# Mutating a minibinder against ribosomal protein bS6

The target was small ribosomal subunit protein bS6 from Clostridia.

Target sequence: MRAYECLYLVRPDIEDEAYTALVEKFNGVITSGGGEIESVDEWGKRRLAYEVRDYRDGKYILVQFSSNHEVSHEMERLMRISDDVLRFMVTRREEEK

Starting binder: GSERISEKEAEELAKEALGKGYKFDSLKTINYKGEEVYRILFEDAEPKEIKKLFSIFSVIVDKDGNILVSIYLN

Predicted structure:
Amino acid sequence: MRAYECLYLVRPDIEDEAYTALVEKFNGVITSGGGEIESVDEWGKRRLAYEVRDYRDGKYILVQFSSNHEVSHEMERLMRISDDVLRFMVTRREEEK
Amino acid sequence: GSERISEKEAEELAKEALGKGYKFDSLKTINYKGEEVYRILFEDAEPKEIKKLFSIFSVIVDKDGNILVSIYLN
């Protein structure tokens, strides 16, 4: 089990039901894979530092979780193929011990 | 711990930890590992050399004043 964080950016014009389902889908990948969600922090719609796929805004979600590598890899795979995710980054987090 | 800090104190602690170049954006309470903590967002106030994917920096401060997480924007 390793600590990860995932920051992902969702297109700002996504419908509310689709947004909720998307966030729940990614959270479910973590929990169904034996991982543990430490926090889900929705930053809301914010201005981007630069335009991404013609959007100037986007919805940020930061998830902090622990899991095996397979879960983090599946997260990246699903985000990469999602039409609603503009950008994502999964980073290993070093825990203070 | 037993000592609780205010939202203002948490913001100040987060700002001190980040140093110069960041501007306070917002604060809210979130759940982290089953406990309520302060989450503070800052924006990069000094555009550097390389464009980043994200321009927001997140700091988590617990109710005792400990900084638990600092997250970089790329």

All structures and binding outcomes here were computed, and none was checked by experiment.

## The contacts around target Asp41 and Trp43

The first mutant changed binder lysine 28 to arginine, arginine 39 to leucine and asparagine 74 to proline, and was predicted to destabilize the complex severely. In the starting baseline, Lys28 on strand 1 and Arg39 on strand 2 both formed salt bridges with target Asp41, while Asn74 grazed target Met89. Leucine cannot pair with a carboxylate, a plausible cost, but the mutant could not be placed reliably enough to show what failed.

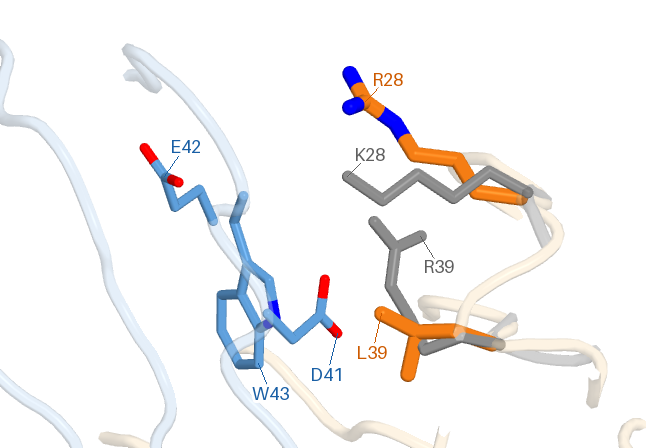
Lysine 28 to arginine and arginine 39 to leucine, overlaid on the earlier pose, with old side chains gray, new ones orange, and target Asp41, Glu42 and Trp43 blue. Here and below, any dashes link polar atoms that lie close in one sampled model; the discussion ignores those that don't recur across predictions.

With arginine 39 to lysine and serine 55 to leucine installed, the predicted binder was far inferior, again without a dependable binding mode. Lysine kept the charge, so target Asp41 may need arginine's reach and broader hydrogen bonding. Alternatively, leucine may have crowded strand 3, where Ser55 had brushed target Ala49.

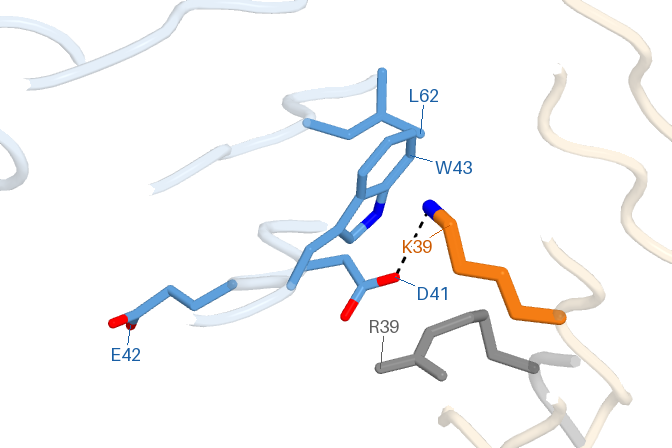
Arginine 39 to lysine, with target Asp41, Glu42, Trp43 and Leu62.

Combining leucine 41 to lysine, glutamate 43 to aspartate and phenylalanine 54 to methionine was highly detrimental to modelled binding. On binder strand 2, Leu41 had rested on target Trp43 and Glu43 had paired with target Arg46, while loop residue Phe54 covered target Leu7, Leu9 and Tyr60. No convincing complex emerged. A charge at a greasy contact, a shorter acid or the missing ring could each have been responsible.

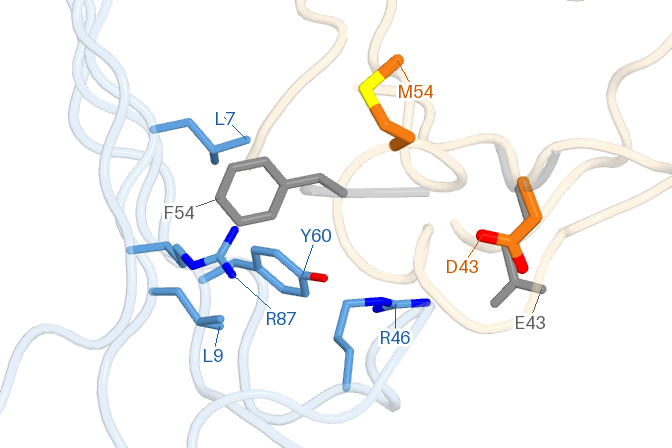
Phenylalanine 54 to methionine and glutamate 43 to aspartate, overlaid on the earlier pose, with target Leu7, Leu9, Arg46, Tyr60 and Arg87.

## Binder strands 1 and 4

Asparagine 31 to threonine with tyrosine 32 to phenylalanine gave a large predicted affinity gain and became the baseline. On strand 1, Thr31 skimmed target Glu38 and Ser39, as asparagine had. Phe32 kept tyrosine's contact with target Glu38 and added target Gln64. Dropping the hydroxyl may have let the ring settle better, and threonine generally suits strands, but neither mutation was tested alone.

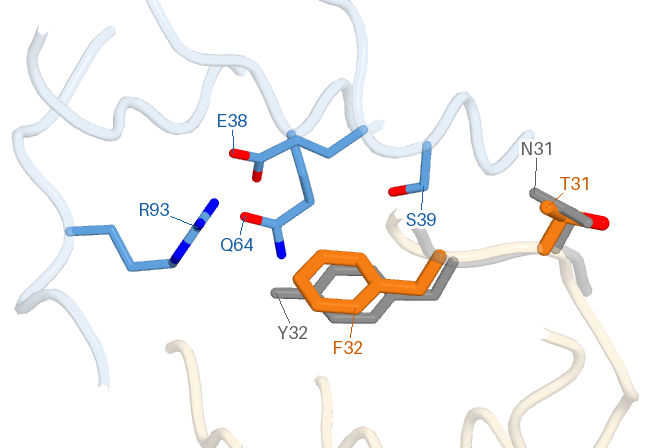
Tyrosine 32 to phenylalanine and asparagine 31 to threonine, with target Glu38, Ser39, Gln64 and Arg93.

The mutant carrying serine 70 to alanine, tyrosine 72 to isoleucine and asparagine 74 to glutamine came out behind that baseline in computed affinity. On strand 4, Ser70 and Tyr72 had both hydrogen bonded to target Glu5, with the ring lying against target Leu7, Trp43 and Leu62. Neither replacement held a contact. Gln74 lost asparagine's hydrogen bond to target Tyr60 and merely grazed target Met89. Together, the mutations probably loosened this strand's grip.

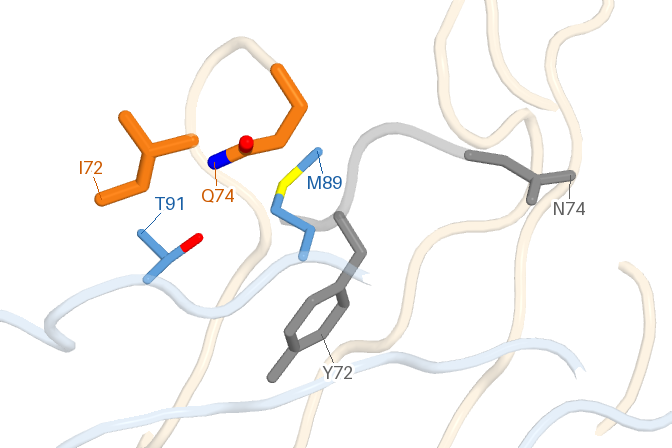
Asparagine 74 to glutamine and tyrosine 72 to isoleucine, with the old binder overlaid on the new pose beside target Met89 and Thr91.

## Binder strand 3 and target Gln64

Changing glutamate 3 to tyrosine, isoleucine 60 to glutamine and leucine 73 to tyrosine increased predicted affinity, and all three were carried forward. Binder Gln60 hydrogen bonded to target Gln64, a natural pairing of amides where isoleucine had hardly made contact. Position 3 stayed off the target, and Tyr73 had no consistent partner in this model, whereas Leu73 had made a backbone hydrogen bond with target Arg87. Elsewhere, binder Leu53 gained packing with target Leu9 and a backbone hydrogen bond with target Tyr60, and binder Phe54 reached target Phe88. The credit could not be divided.

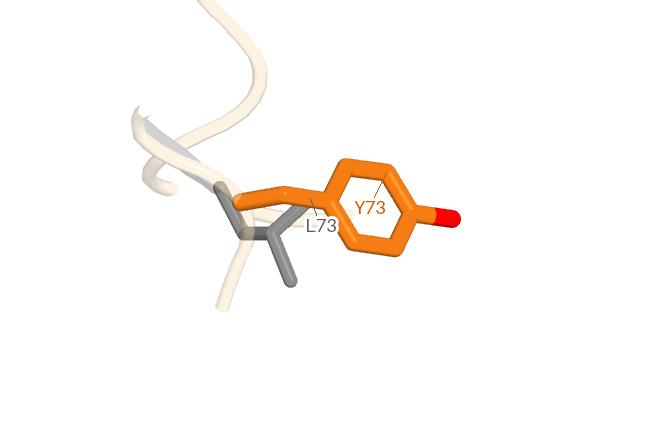
Leucine 73 to tyrosine, with no target residue near enough to draw.

Glutamate 43 to isoleucine plus glutamine 60 to arginine destabilized the modelled complex. Ile43 gave up the salt bridge with target Arg46, and Arg60 left target Gln64 to pair with target Glu96. Binder Lys33 also lost its salt bridge with target Glu95, and binder Leu53 lost some packing. New contacts from binder Phe32, Phe54 and Asn74 apparently did not compensate.

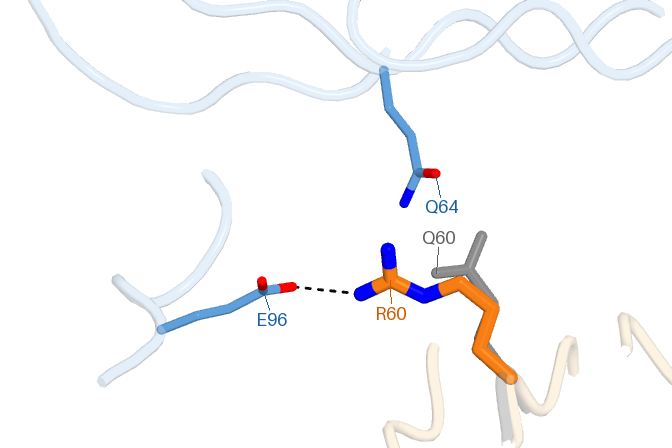
Glutamine 60 to arginine, with target Gln64 and Glu96.

With lysine 28 to arginine and glutamine 60 to arginine, the binder was expected to be far inferior to the baseline. Arg28 preserved lysine's salt bridge with target Asp41 and its hydrogen bond to the target Glu42 backbone. Arg60 still bonded to target Gln64 but sat near target Arg93, suggesting repulsion between like charges. Binder Leu53 also lost its bond with target Tyr60, and binder Asn74 its packing against target Met89.

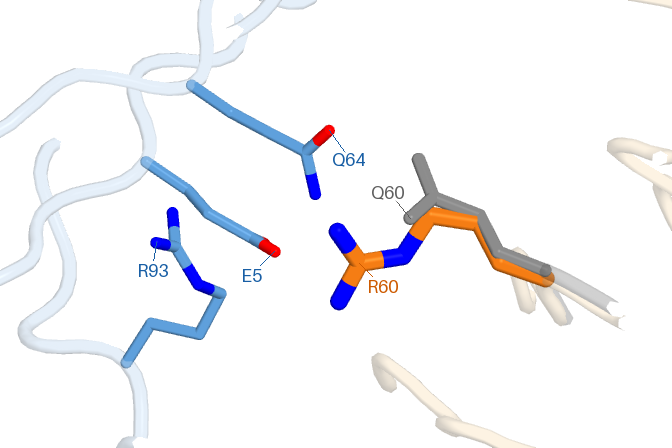
Glutamine 60 to arginine, with target Glu5, Gln64 and Arg93.

## Binder loops at the periphery

Isoleucine 67 to tyrosine was detrimental to predicted binding. Neither side chain engaged the target consistently from this loop. Binder Leu53 slipped off target Leu9 and binder Asn74 off target Met89, so the effect may have been indirect.

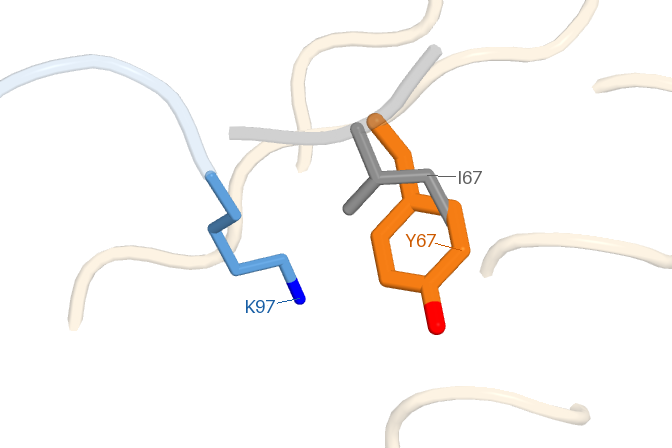
Isoleucine 67 to tyrosine, with target Lys97.

Isoleucine 50 to glutamate produced a computed affinity gain and joined the baseline. Neither residue held a target contact, so the explanation was unclear, although glutamate generally suits a solvent-facing loop better. Binder Thr31 gained a backbone hydrogen bond with target Ser39, and binder Val69 and Ile71 settled against target Arg93 and Glu5, respectively. In exchange, binder Arg39 lost its packing against target Asp41, and binder Leu53 its contacts with target Leu9 and Tyr60.

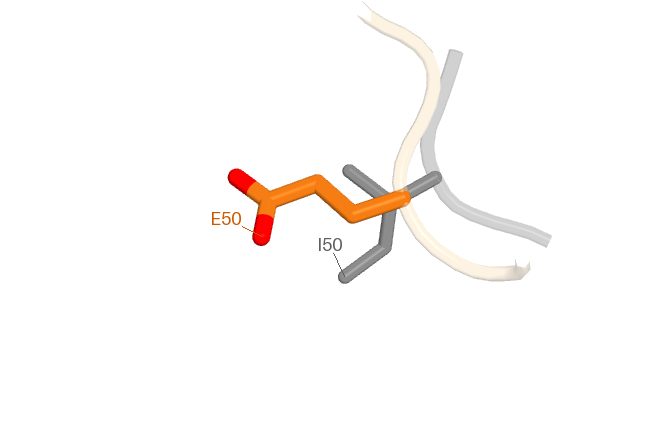
Isoleucine 50 to glutamate, with no target residue within drawing range.

## The target's strand edge and hydrophobic face

Aspartate 25 to lysine, isoleucine 30 to alanine and lysine 33 to phenylalanine were together predicted to destabilize the complex greatly, leaving no trustworthy placement. Binder Asp25 had paired with target Arg46, Ile30 had leaned on target Asp41, and Lys33 had combined a salt bridge to target Glu95 with backbone pairing to target Glu38. Reversing one charge, deleting another and trimming the packing probably undermined strand 1 and its adjoining loop.

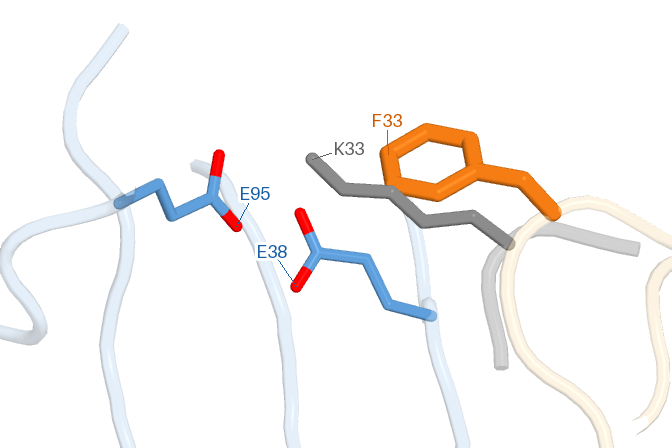
Lysine 33 to phenylalanine, overlaid on the earlier pose, with target Glu38 and Glu95.

The mutant with threonine 31 to asparagine, isoleucine 56 to alanine and tyrosine 73 to leucine came out far behind in modelled affinity. In the current baseline, binder Tyr73 hydrogen bonded to target Glu5 and lay against target Leu7, Trp43, Leu62 and Met89, much as binder Tyr72 had earlier. Leu73 only brushed that methionine. Asn31 lost the backbone bond with target Ser39, while Ala56 still touched target Trp43. Losing the tyrosine looked the likeliest cause, though it was not isolated.

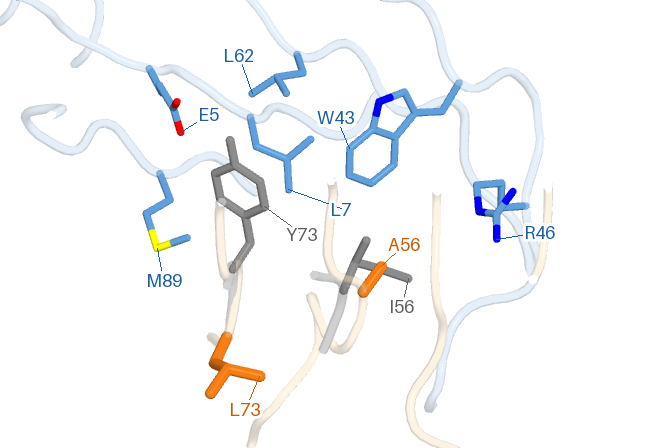
Tyrosine 73 to leucine and isoleucine 56 to alanine, with target Glu5, Leu7, Trp43, Arg46, Leu62 and Met89.

## Packing around target Arg93

On binder strand 4, valine 69 to tyrosine sharply decreased predicted affinity. Tyr69 kept valine's contact with target Arg93 and added packing and a hydrogen bond with target Glu5, so its own contacts did not explain the drop. Binder Ile71 lost target Arg93, hinting that the larger ring disturbed its neighbors.

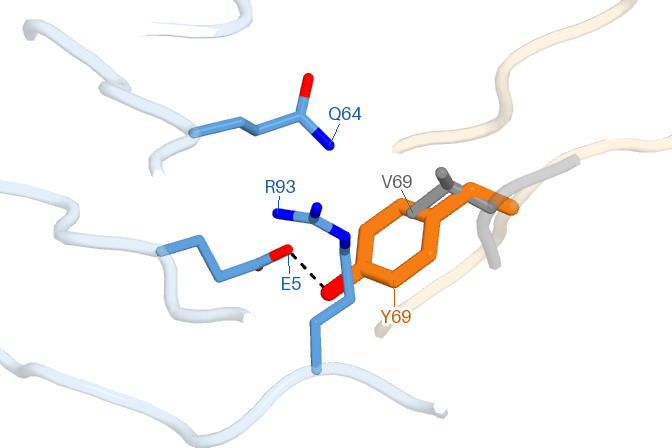
Valine 69 to tyrosine, with target Glu5, Gln64 and Arg93.

With isoleucine 30 to methionine, phenylalanine 32 to methionine and valine 69 to alanine in place, the modelled binder was much weaker. Met30 still met target Asp41, but Met32 retained only target Gln64, losing the ring's contacts with target Glu38 and Arg93. Ala69 no longer reached target Arg93. Hydrogen bonds from binder Lys28, Thr31 and Lys33 to the target also vanished, suggesting that the baseline's stiffer, fuller packing had helped align the strand edges.

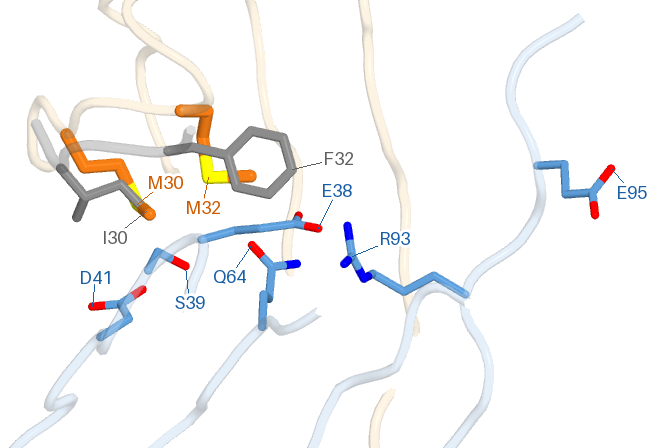
Phenylalanine 32 and isoleucine 30 to methionine, with target Glu38, Ser39, Asp41, Gln64, Arg93 and Glu95.

## Binder strands 2 and 3

Arginine 39 to tryptophan, leucine 41 to isoleucine and serine 58 to leucine were jointly very detrimental to predicted binding, and no reliable arrangement was found. Tryptophan could not replace the salt bridge with target Asp41. Isoleucine may also have fitted target Trp43 poorly, and Leu58 added bulk where serine had just reached target Leu62.

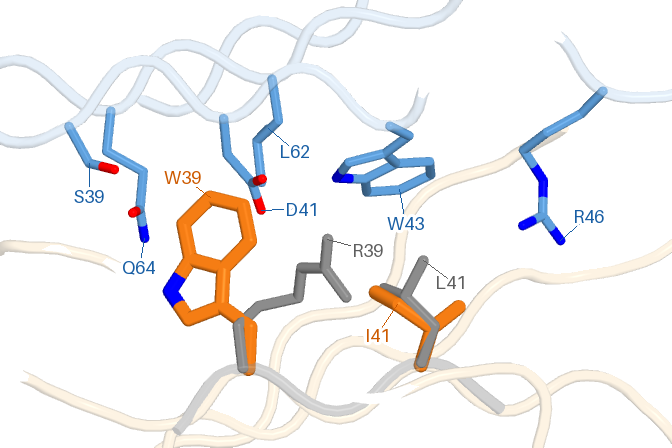
Arginine 39 to tryptophan and leucine 41 to isoleucine, overlaid on the earlier pose, with target Ser39, Asp41, Trp43, Arg46, Leu62 and Gln64.

Glutamine 60 to histidine with isoleucine 67 to valine gave a predicted affinity loss. His60 kept the hydrogen bond to target Gln64, and Val67 lost only a glancing contact with target Glu96. The cost may have arisen elsewhere: binder Thr31, Ile71 and Tyr73 let go of target Ser39, Arg93 and Trp43, respectively, although binder Arg39 regained packing against target Asp41.

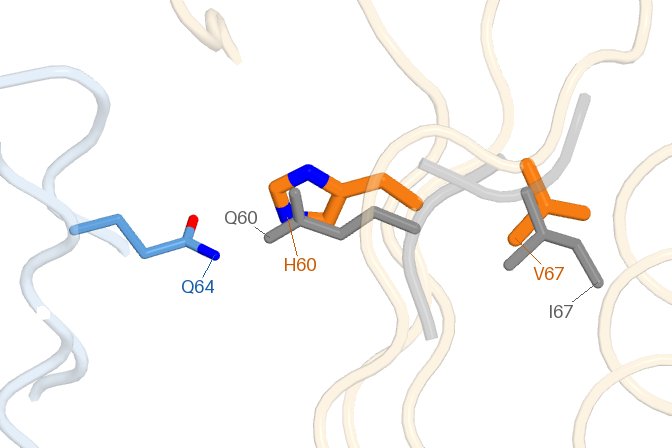
Glutamine 60 to histidine and isoleucine 67 to valine, with target Gln64.

## The whole interface

The best design was the baseline reached with isoleucine 50 to glutamate, which also carried Tyr3, Thr31, Phe32, Gln60 and Tyr73. It was predicted to bind far better than the start, with a confidently modelled interface.

Final binder: GSYRISEKEAEELAKEALGKGYKFDSLKTITFKGEEVYRILFEDAEPKEEKKLFSIFSVQVDKDGNILVSIYYN

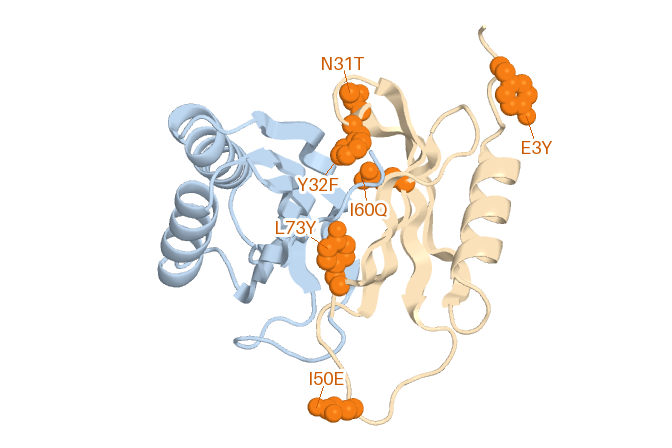
The final complex, with the target pale blue, the binder pale orange and side chains that differ from the start as orange spheres.

The predictions favored hydrophobic cover over the target's sheet: binder Leu41 and Ile56 on target Trp43, binder Phe54 among target Leu7, Tyr60, Arg87, Phe88 and Met89, and binder Leu53 against target Tyr50 and Val52. They also favored a strand 4 tyrosine, ultimately Tyr73, able to cover target Leu7, Trp43 and Leu62 while hydrogen bonding to target Glu5.

Along the edge, the preferred design made backbone hydrogen bonds from Thr31 and Lys33 to target Ser39 and Glu38, beside a branched side chain at binder position 30 and an aromatic ring at 32. Charges were complementary, with binder Lys28 and Arg39 facing target Asp41, binder Asp25 and Glu43 facing target Arg46, and binder Lys33 facing target Glu95. A neutral amide at binder position 60 suited target Gln64, and compact Val69 and Ile71 suited target Arg93.

The models argued against tyrosine at binder positions 67 and 69. With less certainty, since these mutations always came with others, they also argued against replacing binder Arg39, disturbing the acids facing target Arg46, removing the tyrosine beside target Glu5, or putting arginine or histidine at binder position 60.